Sequence changes in a minibinder against a ferritin-like protein

The target is a ferritin-like domain-containing protein from Candidatus Bathyarchaeota archaeon.

Target sequence: MHAIDGDAMELLSNLEKFEGEVAERLGSLMNRVRNNIIRLLLHTLILDSMKHASIIRALLDAAQGVHIAEADKRILKEELSRHISEEEAMLGKVKDVAEKVEDVDVKAILNQISLEEERHHKSLKQLLSILDRVDQVGDDEWWKYMNEWANFST

Starting binder sequence: SKLERLEKNAEDYLKTKADYLKFIKDYISGEKGITDSEAIKGAMKYAEKTDEQLEELIKILSEN

Modelled complex:
Amino acid sequence: MHAIDGDAMELLSNLEKFEGEVAERLGSLMNRVRNNIIRLLLHTLILDSMKHASIIRALLDAAQGVHIAEADKRILKEELSRHISEEEAMLGKVKDVAEKVEDVDVKAILNQISLEEERHHKSLKQLLSILDRVDQVGDDEWWKYMNEWANFST
Amino acid sequence: SKLERLEKNAEDYLKTKADYLKFIKDYISGEKGITDSEAIKGAMKYAEKTDEQLEELIKILSEN
């Protein structure tokens, strides 16, 4: 990650803060809402805000040269591996349901979910592969590989 | 400049989010006749659009 000028850092920091606040406020609202379609609409907004905030924070940390602790690397590898296995099983179930559903609109939505989850699944496998490689090369290369993954996967 | 591109990306993203909030309000109110199926599809389209905007953000920051 190349250095980011002060105005760009301020813009990104303000956006991160805003997104975090949106996710927090809407999370409280979603927990009180019972209608599942409204919950989906709110949840999509919340997840988007959380994703943007997390990536912006990671970019700001990378620009400041933040070191990744060895314990964090271990946790990431362990939890990613578990999550990838669980996600693979769930993706299979969603595909099975999508094949059997007769409602054309519901089927289309399940297929779209499957496609998005397949992209997510592939991206997580690539991240796990990068984490294994970084262990062999050390912390100095960590942000280089994370930047490559972010540019390629997204 | 890179800063101008970042500002434009942020403006487009915030507008996309504002438009989606309006879409949610229109669905809940019932005034626009948005069906349940259209609401669900709208959520998926929103997610796709903001993913594209995030990819552009990362691209701008990664360029020399």

All structures and effects on binding described here are computed, not measured.

The first variant, D51E, is predicted to leave the stability of the complex about unchanged. Binder D51 forms a salt bridge with target K51, whereas the longer glutamate only grazes that lysine, which suggests that this ion pair contributes little. The starting design remains the template, the best design so far and the basis for each new variant.

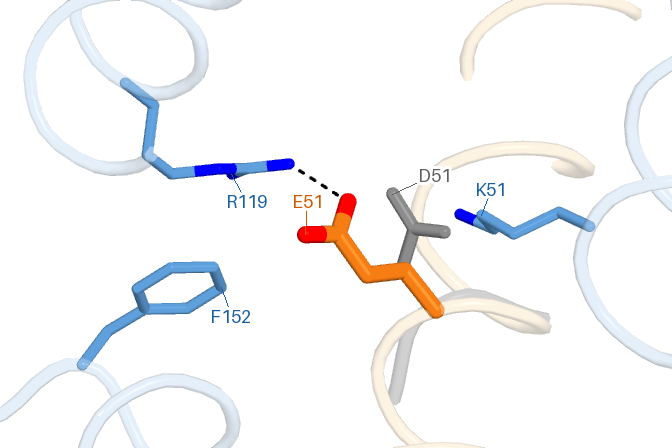
D51E near target K51, R119 and F152, with the old side chain in gray, the new one in orange and target residues in blue. Here and below, any dashes link polar atoms that lie close in one sampled model; the text counts only contacts that most of the models share.

Together, L3I, I28V, I40S and A43R are predicted to destabilize the complex, and they are dropped. In the template, binder L3 rests on target D7 and A8, I28 on target I38, I40 on target L40 and I109, and A43 on target T44. The variant cannot be placed reliably on the target. Trading nonpolar contact for a small serine and a bulky, charged arginine is one plausible cause.

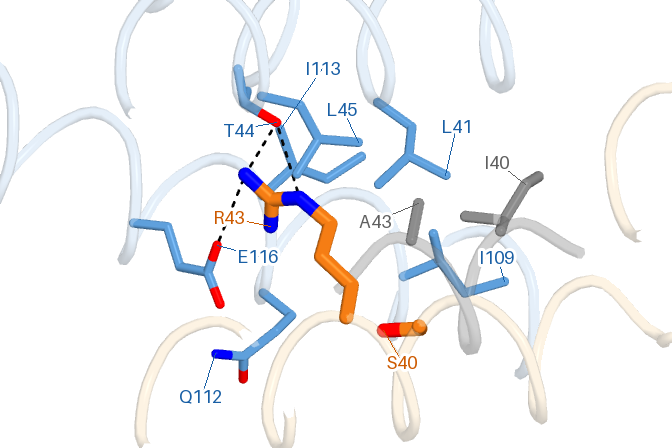
A43R and I40S, with target L41, T44, I109 and I113 among the residues shown.

A variant with F23N, M44H and E55H is expected to be a stronger binder, and it becomes the template. Binder F23 hardly reaches target L41, and N23 has no lasting partner. Position 44 moves from target Q112 to L115, and position 55 from target T154 to N151. Elsewhere, binder D51 gains a salt bridge to target R119 and L57 meets target L12, although binder D36 now lies near the like charge of target D105. The gain cannot be assigned to any one mutation.

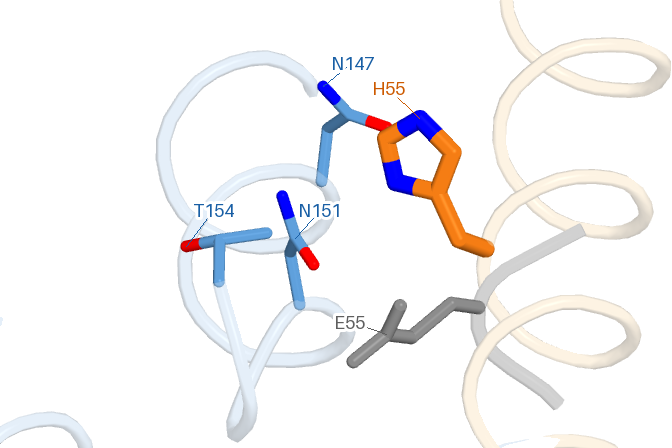
E55H beside target N147, N151 and T154.

The combination of L3E, D51Q, L54Y and H55E is predicted to destabilize the complex greatly and is not kept. No dependable bound structure emerges, so only the old contacts offer clues. D51Q removes the charge that pairs with target K51 and R119, and L3E puts an acid beside target D7. L54Y adds bulk and a hydroxyl against target K51, H52 and I55, while H55E replaces the ring that touches target N151.

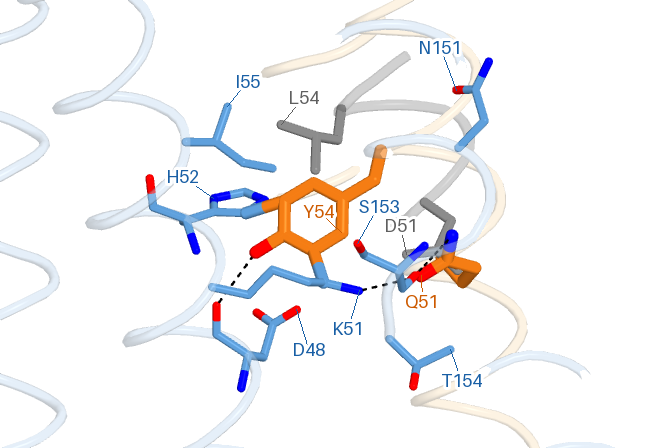
L54Y and D51Q shown with target D48, K51, H52 and I55.

With A39V and E48S, the design is expected to be a weaker binder, so the template stands. Binder A39 lies against target L41, whereas E48 has no persistent contact. A branched valine may crowd a spot that suits alanine, but the variant's position on the target is too uncertain to confirm this.

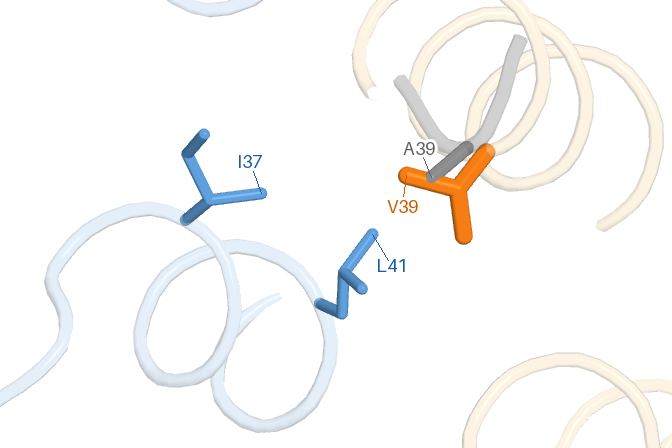
A39V next to target I37 and L41.

The mutations A10I, S29E, D36K and T50S are jointly predicted to stabilize the complex, and all are carried forward. Binder I10 settles against target L15, which alanine scarcely reached. K36 keeps the contact with target I37 and turns a like-charge encounter with target D105 into a salt bridge. S50 retains threonine's hydrogen bond to target D48 without its packing, and position 29 has no regular partner before or after. Better nonpolar contact and charge matching are the likeliest contributors, though neither is tested alone.

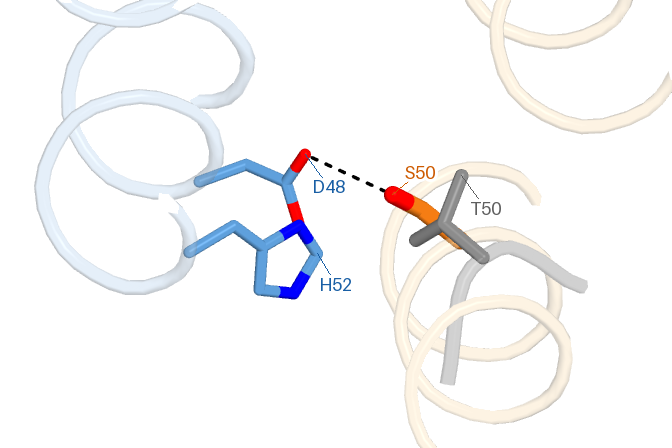
T50S with target D48 and H52.

Pairing E48S with L54F gives what is expected to be a stronger binder, and this is the new template. Binder F54 lies on target H52, I55 and I56, as leucine did, but offers a broader, aromatic surface. S48 gives up a marginal contact with target R119. Along the same binder helix, D51 gains a hydrogen bond to target H120, S62 gains one to target N147, and H55 meets target W149. Because E48S also appeared in an unfavorable variant, the ring is the more tempting explanation, but the two effects are not separated.

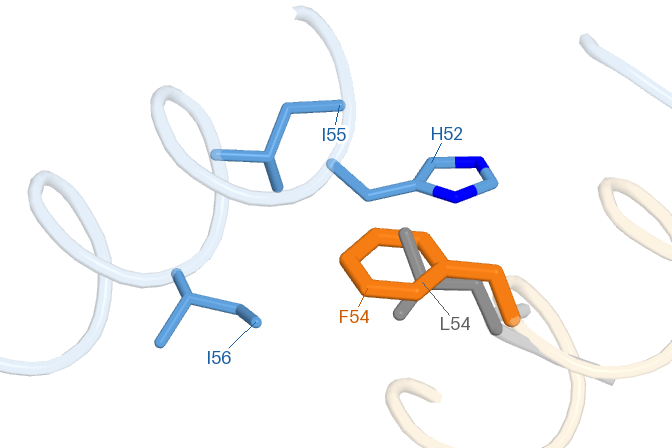
L54F against target H52, I55 and I56.

F54Y combined with K59Q is predicted to destabilize the complex severely, and neither is retained. Binder Y54 keeps the contacts of phenylalanine, reaches target L15 and forms a hydrogen bond to target E19. Q59, however, loses lysine's hydrogen bond and packing with target N151, and binder H44, D51 and H55 lose contacts with target E116, H120 and W149, respectively. Either mutation could be responsible. A new hydrogen bond need not be a net gain, since both partners must first shed water.

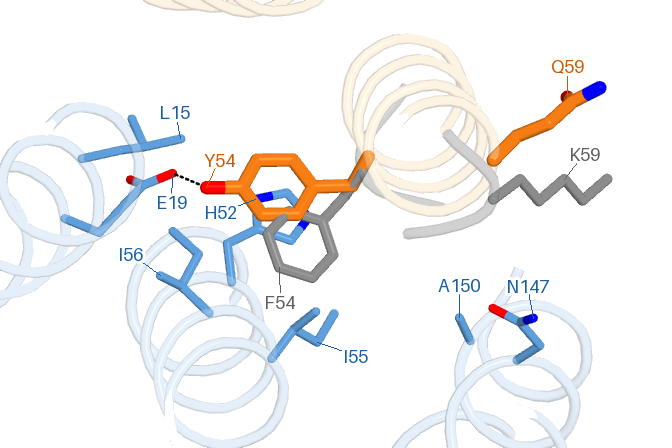
F54Y and K59Q, with target residues including L15, E19, H52 and N147.

The variant carrying Y13H and L61M is expected to be a much weaker binder and is set aside. Binder H13 preserves tyrosine's hydrogen bonds to target E19 and H52, but the smaller ring no longer covers target L15. M61 holds on to target L12 and W143 but loses I4. The salt bridge from binder K17 to target D48 also disappears. The result suggests that keeping local hydrogen bonds is not enough when nonpolar packing thins.

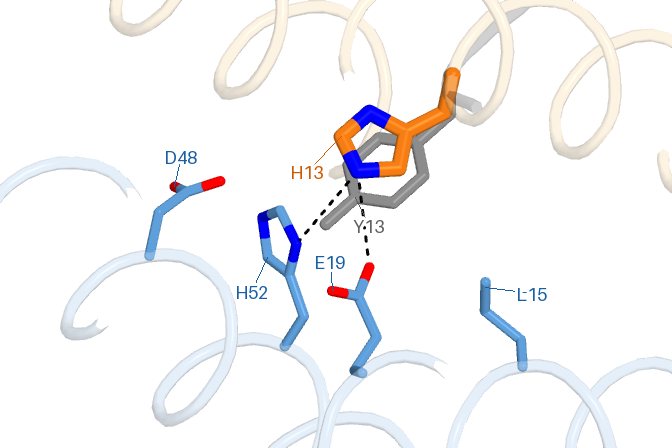
Y13H amid target L15, E19, D48 and H52.

Introducing I40S and H44S is predicted to destabilize the complex substantially, leaving the template as it is. Binder I40 fills a hydrophobic patch formed by target I37, V106, I109 and L110, of which serine touches only I109. At position 44, packing against target I113 and E116 gives way to a hydrogen bond with target Q112. Such small polar side chains probably leave too much of this surface uncovered.

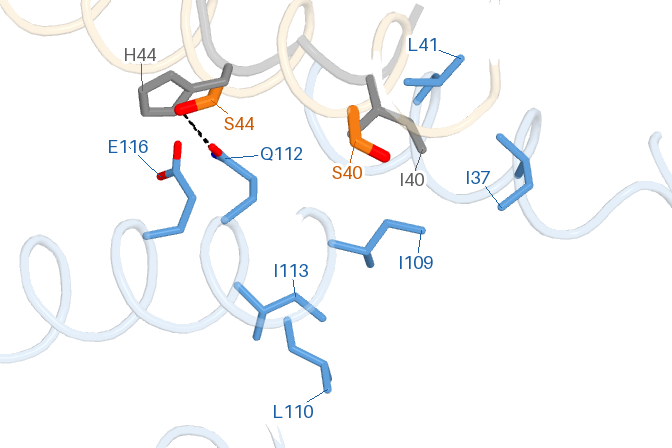
I40S and H44S facing target I37, I109, L110, Q112, I113 and E116.

A far weaker binder is expected from L3K, S50T and F54Y, which are discarded. In the template, these positions contact target D7 and A8, target D48, and target H52, I55 and I56, respectively. The variant has no trustworthy bound arrangement to compare. Tyrosine at binder position 54 has now accompanied three large predicted losses, which casts suspicion on its hydroxyl, although other mutations were present each time.

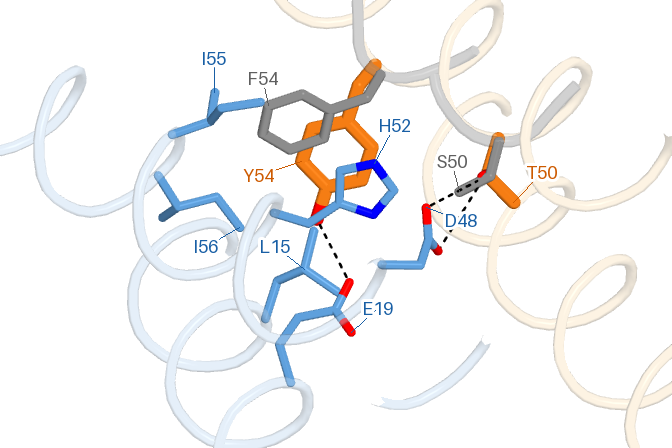
F54Y and S50T near target E19, D48, H52, I55 and I56.

The set L14S, K17R, I28Y and K59N is predicted to destabilize the complex markedly and is not adopted. Binder S14 loses leucine's contacts with target L15 and F18. R17 keeps the salt bridge to target E19 and the hydrogen bond to target S49, but lacks lysine's contacts with target D48 and V22. Y28 still touches target I38, while N59 lets go of target N151. The penalty may be spread over several of these losses.

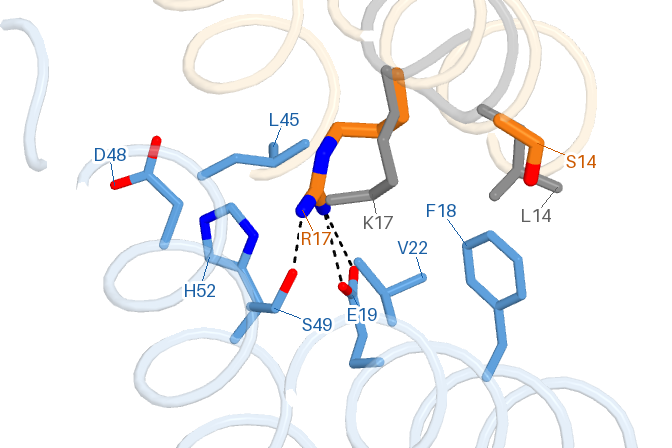
K17R and L14S with target F18, E19, V22, L45, D48 and S49.

On its own, K41S is predicted neither to stabilize nor to destabilize the complex appreciably, and the template keeps its lysine. Binder K41 only brushes target I109, and serine sits more closely against it. This position appears to matter little, at least between these two side chains.

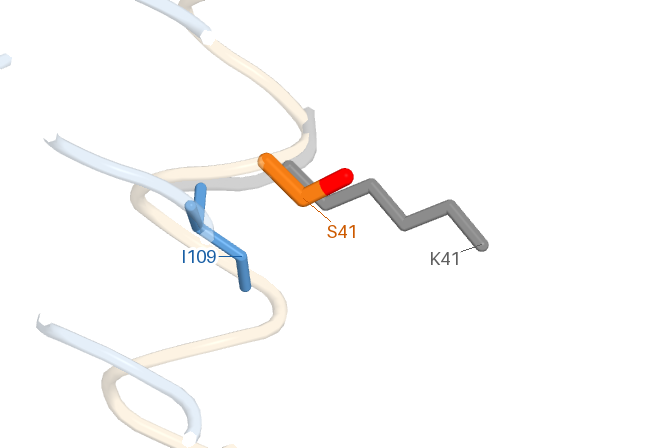
K41S beside target I109.

Combining I40R, L57F and I58V is expected to make a much weaker binder, so the template is retained. The variant has no convincing placement on the target, but I40R would bring a long, charged side chain into the nonpolar patch of target I37, V106, I109 and L110. L57F also enlarges the residue lying on target L12, and I58V shortens the one against target M146, W149 and A150. Burying a charge is a likely cost, though perhaps not the only one.

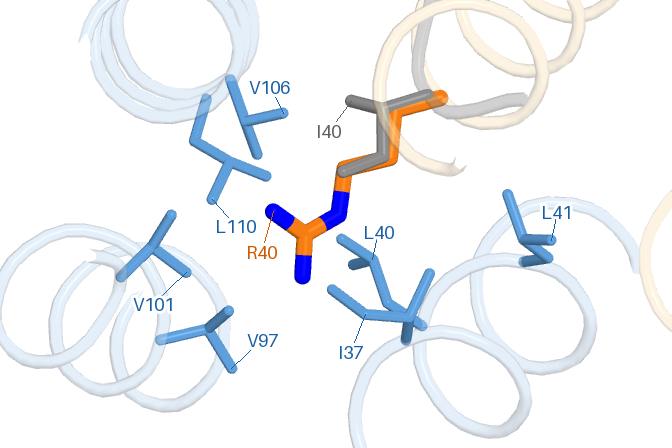
I40R, with the variant laid onto the template's pose, among target I37, L40, L41, V106 and L110.

The single mutation K17N is predicted to destabilize the complex greatly and is rejected. Binder K17 forms salt bridges with target E19 and D48, donates a hydrogen bond to target S49, and lays its carbon chain along target V22 and L45. The short, neutral asparagine only skims L45, and binder Y27 also loses touch with target I37 and L41. Here the loss traces to one position, where lysine's combination of reach and positive charge seems to be needed.

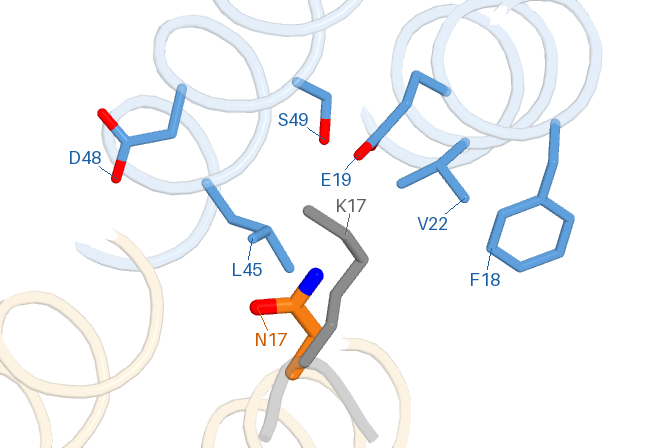
K17N surrounded by target F18, E19, V22, L45, D48 and S49.

The L14Q variant is expected to be a stronger binder and takes over as the template. Binder Q14 lies against target L15 and F18 just as leucine did, so the local contacts do not explain the gain. Farther along the helix, binder L21 now meets target R25, and binder K25 and I28 meet target L29. Meanwhile, binder K17 loses target L45 and D48, and Y13 no longer packs against target H52. The helix may have settled into a somewhat different position.

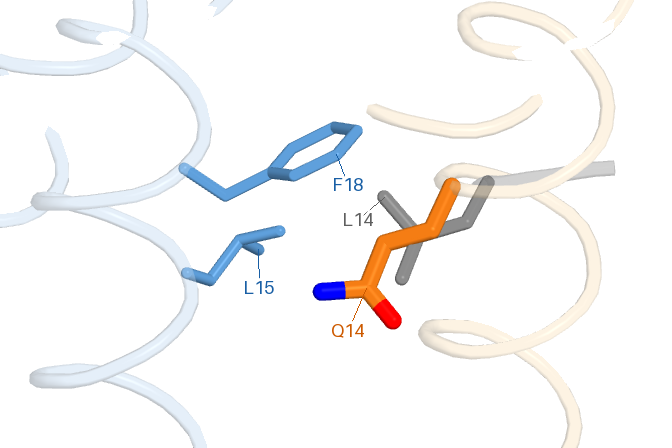
L14Q alongside target L15 and F18.

I28F together with I40V is predicted to destabilize the complex, and the pair is not kept. Binder F28 retains target L29 and V33 and exchanges target R32 for I38, while binder K25 loses target L29. Binder I40 touches target I37, I38, L41, V106 and I109, but valine, only one carbon smaller, keeps just I109. Underfilling this patch would fit the earlier serine variants, although the phenylalanine may share the blame.

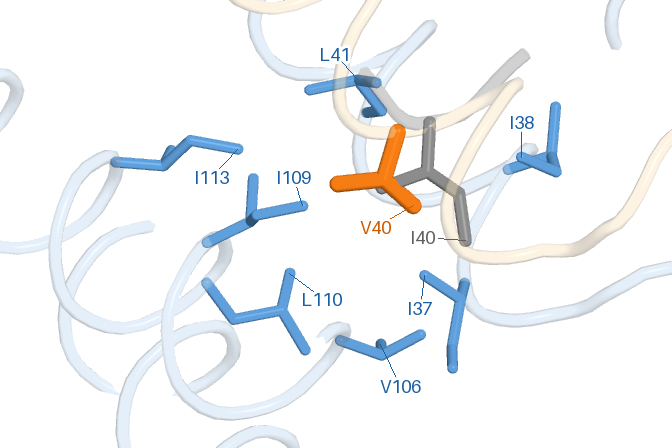
I40V with target I37, I38, L41, V106 and I109.

The best design overall is the L14Q variant, which is expected to be a much stronger binder than the starting design. It carries A10I, L14Q, F23N, S29E, D36K, M44H, E48S, T50S, L54F and E55H.

Final binder sequence: SKLERLEKNIEDYQKTKADYLKNIKDYIEGEKGITKSEAIKGAHKYASKSDEQFHELIKILSEN

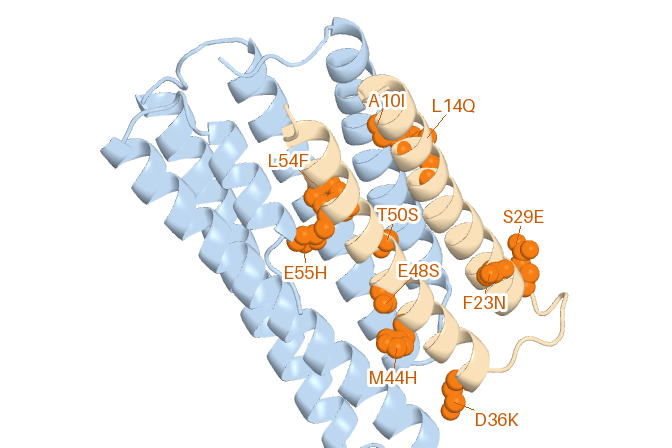
The whole final complex, with the target in pale blue, the binder in pale orange and side chains that differ from the start as orange spheres.

For this target, the predictions favor two helices that cover its nonpolar surface and supply polar groups at specific sites. On the binder's first helix, the clearest requirement is the long, positive K17, which reaches target E19 and S49. Nearby, Y13 combines hydrogen bonds to target E19 and H52 with packing on target L15. Positions 10 and 14 appear to need enough length to reach that same leucine, as isoleucine and glutamine do. Binder Y20, I24, Y27 and I28 extend the nonpolar contact over target L26, L29, I38 and L42.

On the second helix, where the evidence comes mostly from combined mutations, the predictions favor isoleucine at 40 for the patch around target I37 and I109, and phenylalanine at 54 against target H52, I55 and I56. The favored design also has histidines at 44 and 55, aliphatic residues at 57, 58 and 61, and K59 bonded to target N151. Positions 41 and 51 each tolerate the one substitution tested alone. The predictions argue against a short, neutral residue at 17 and, less directly, against a smaller or charged residue at 40, tyrosine at 54, histidine at 13, serine at 14 and amides at 59.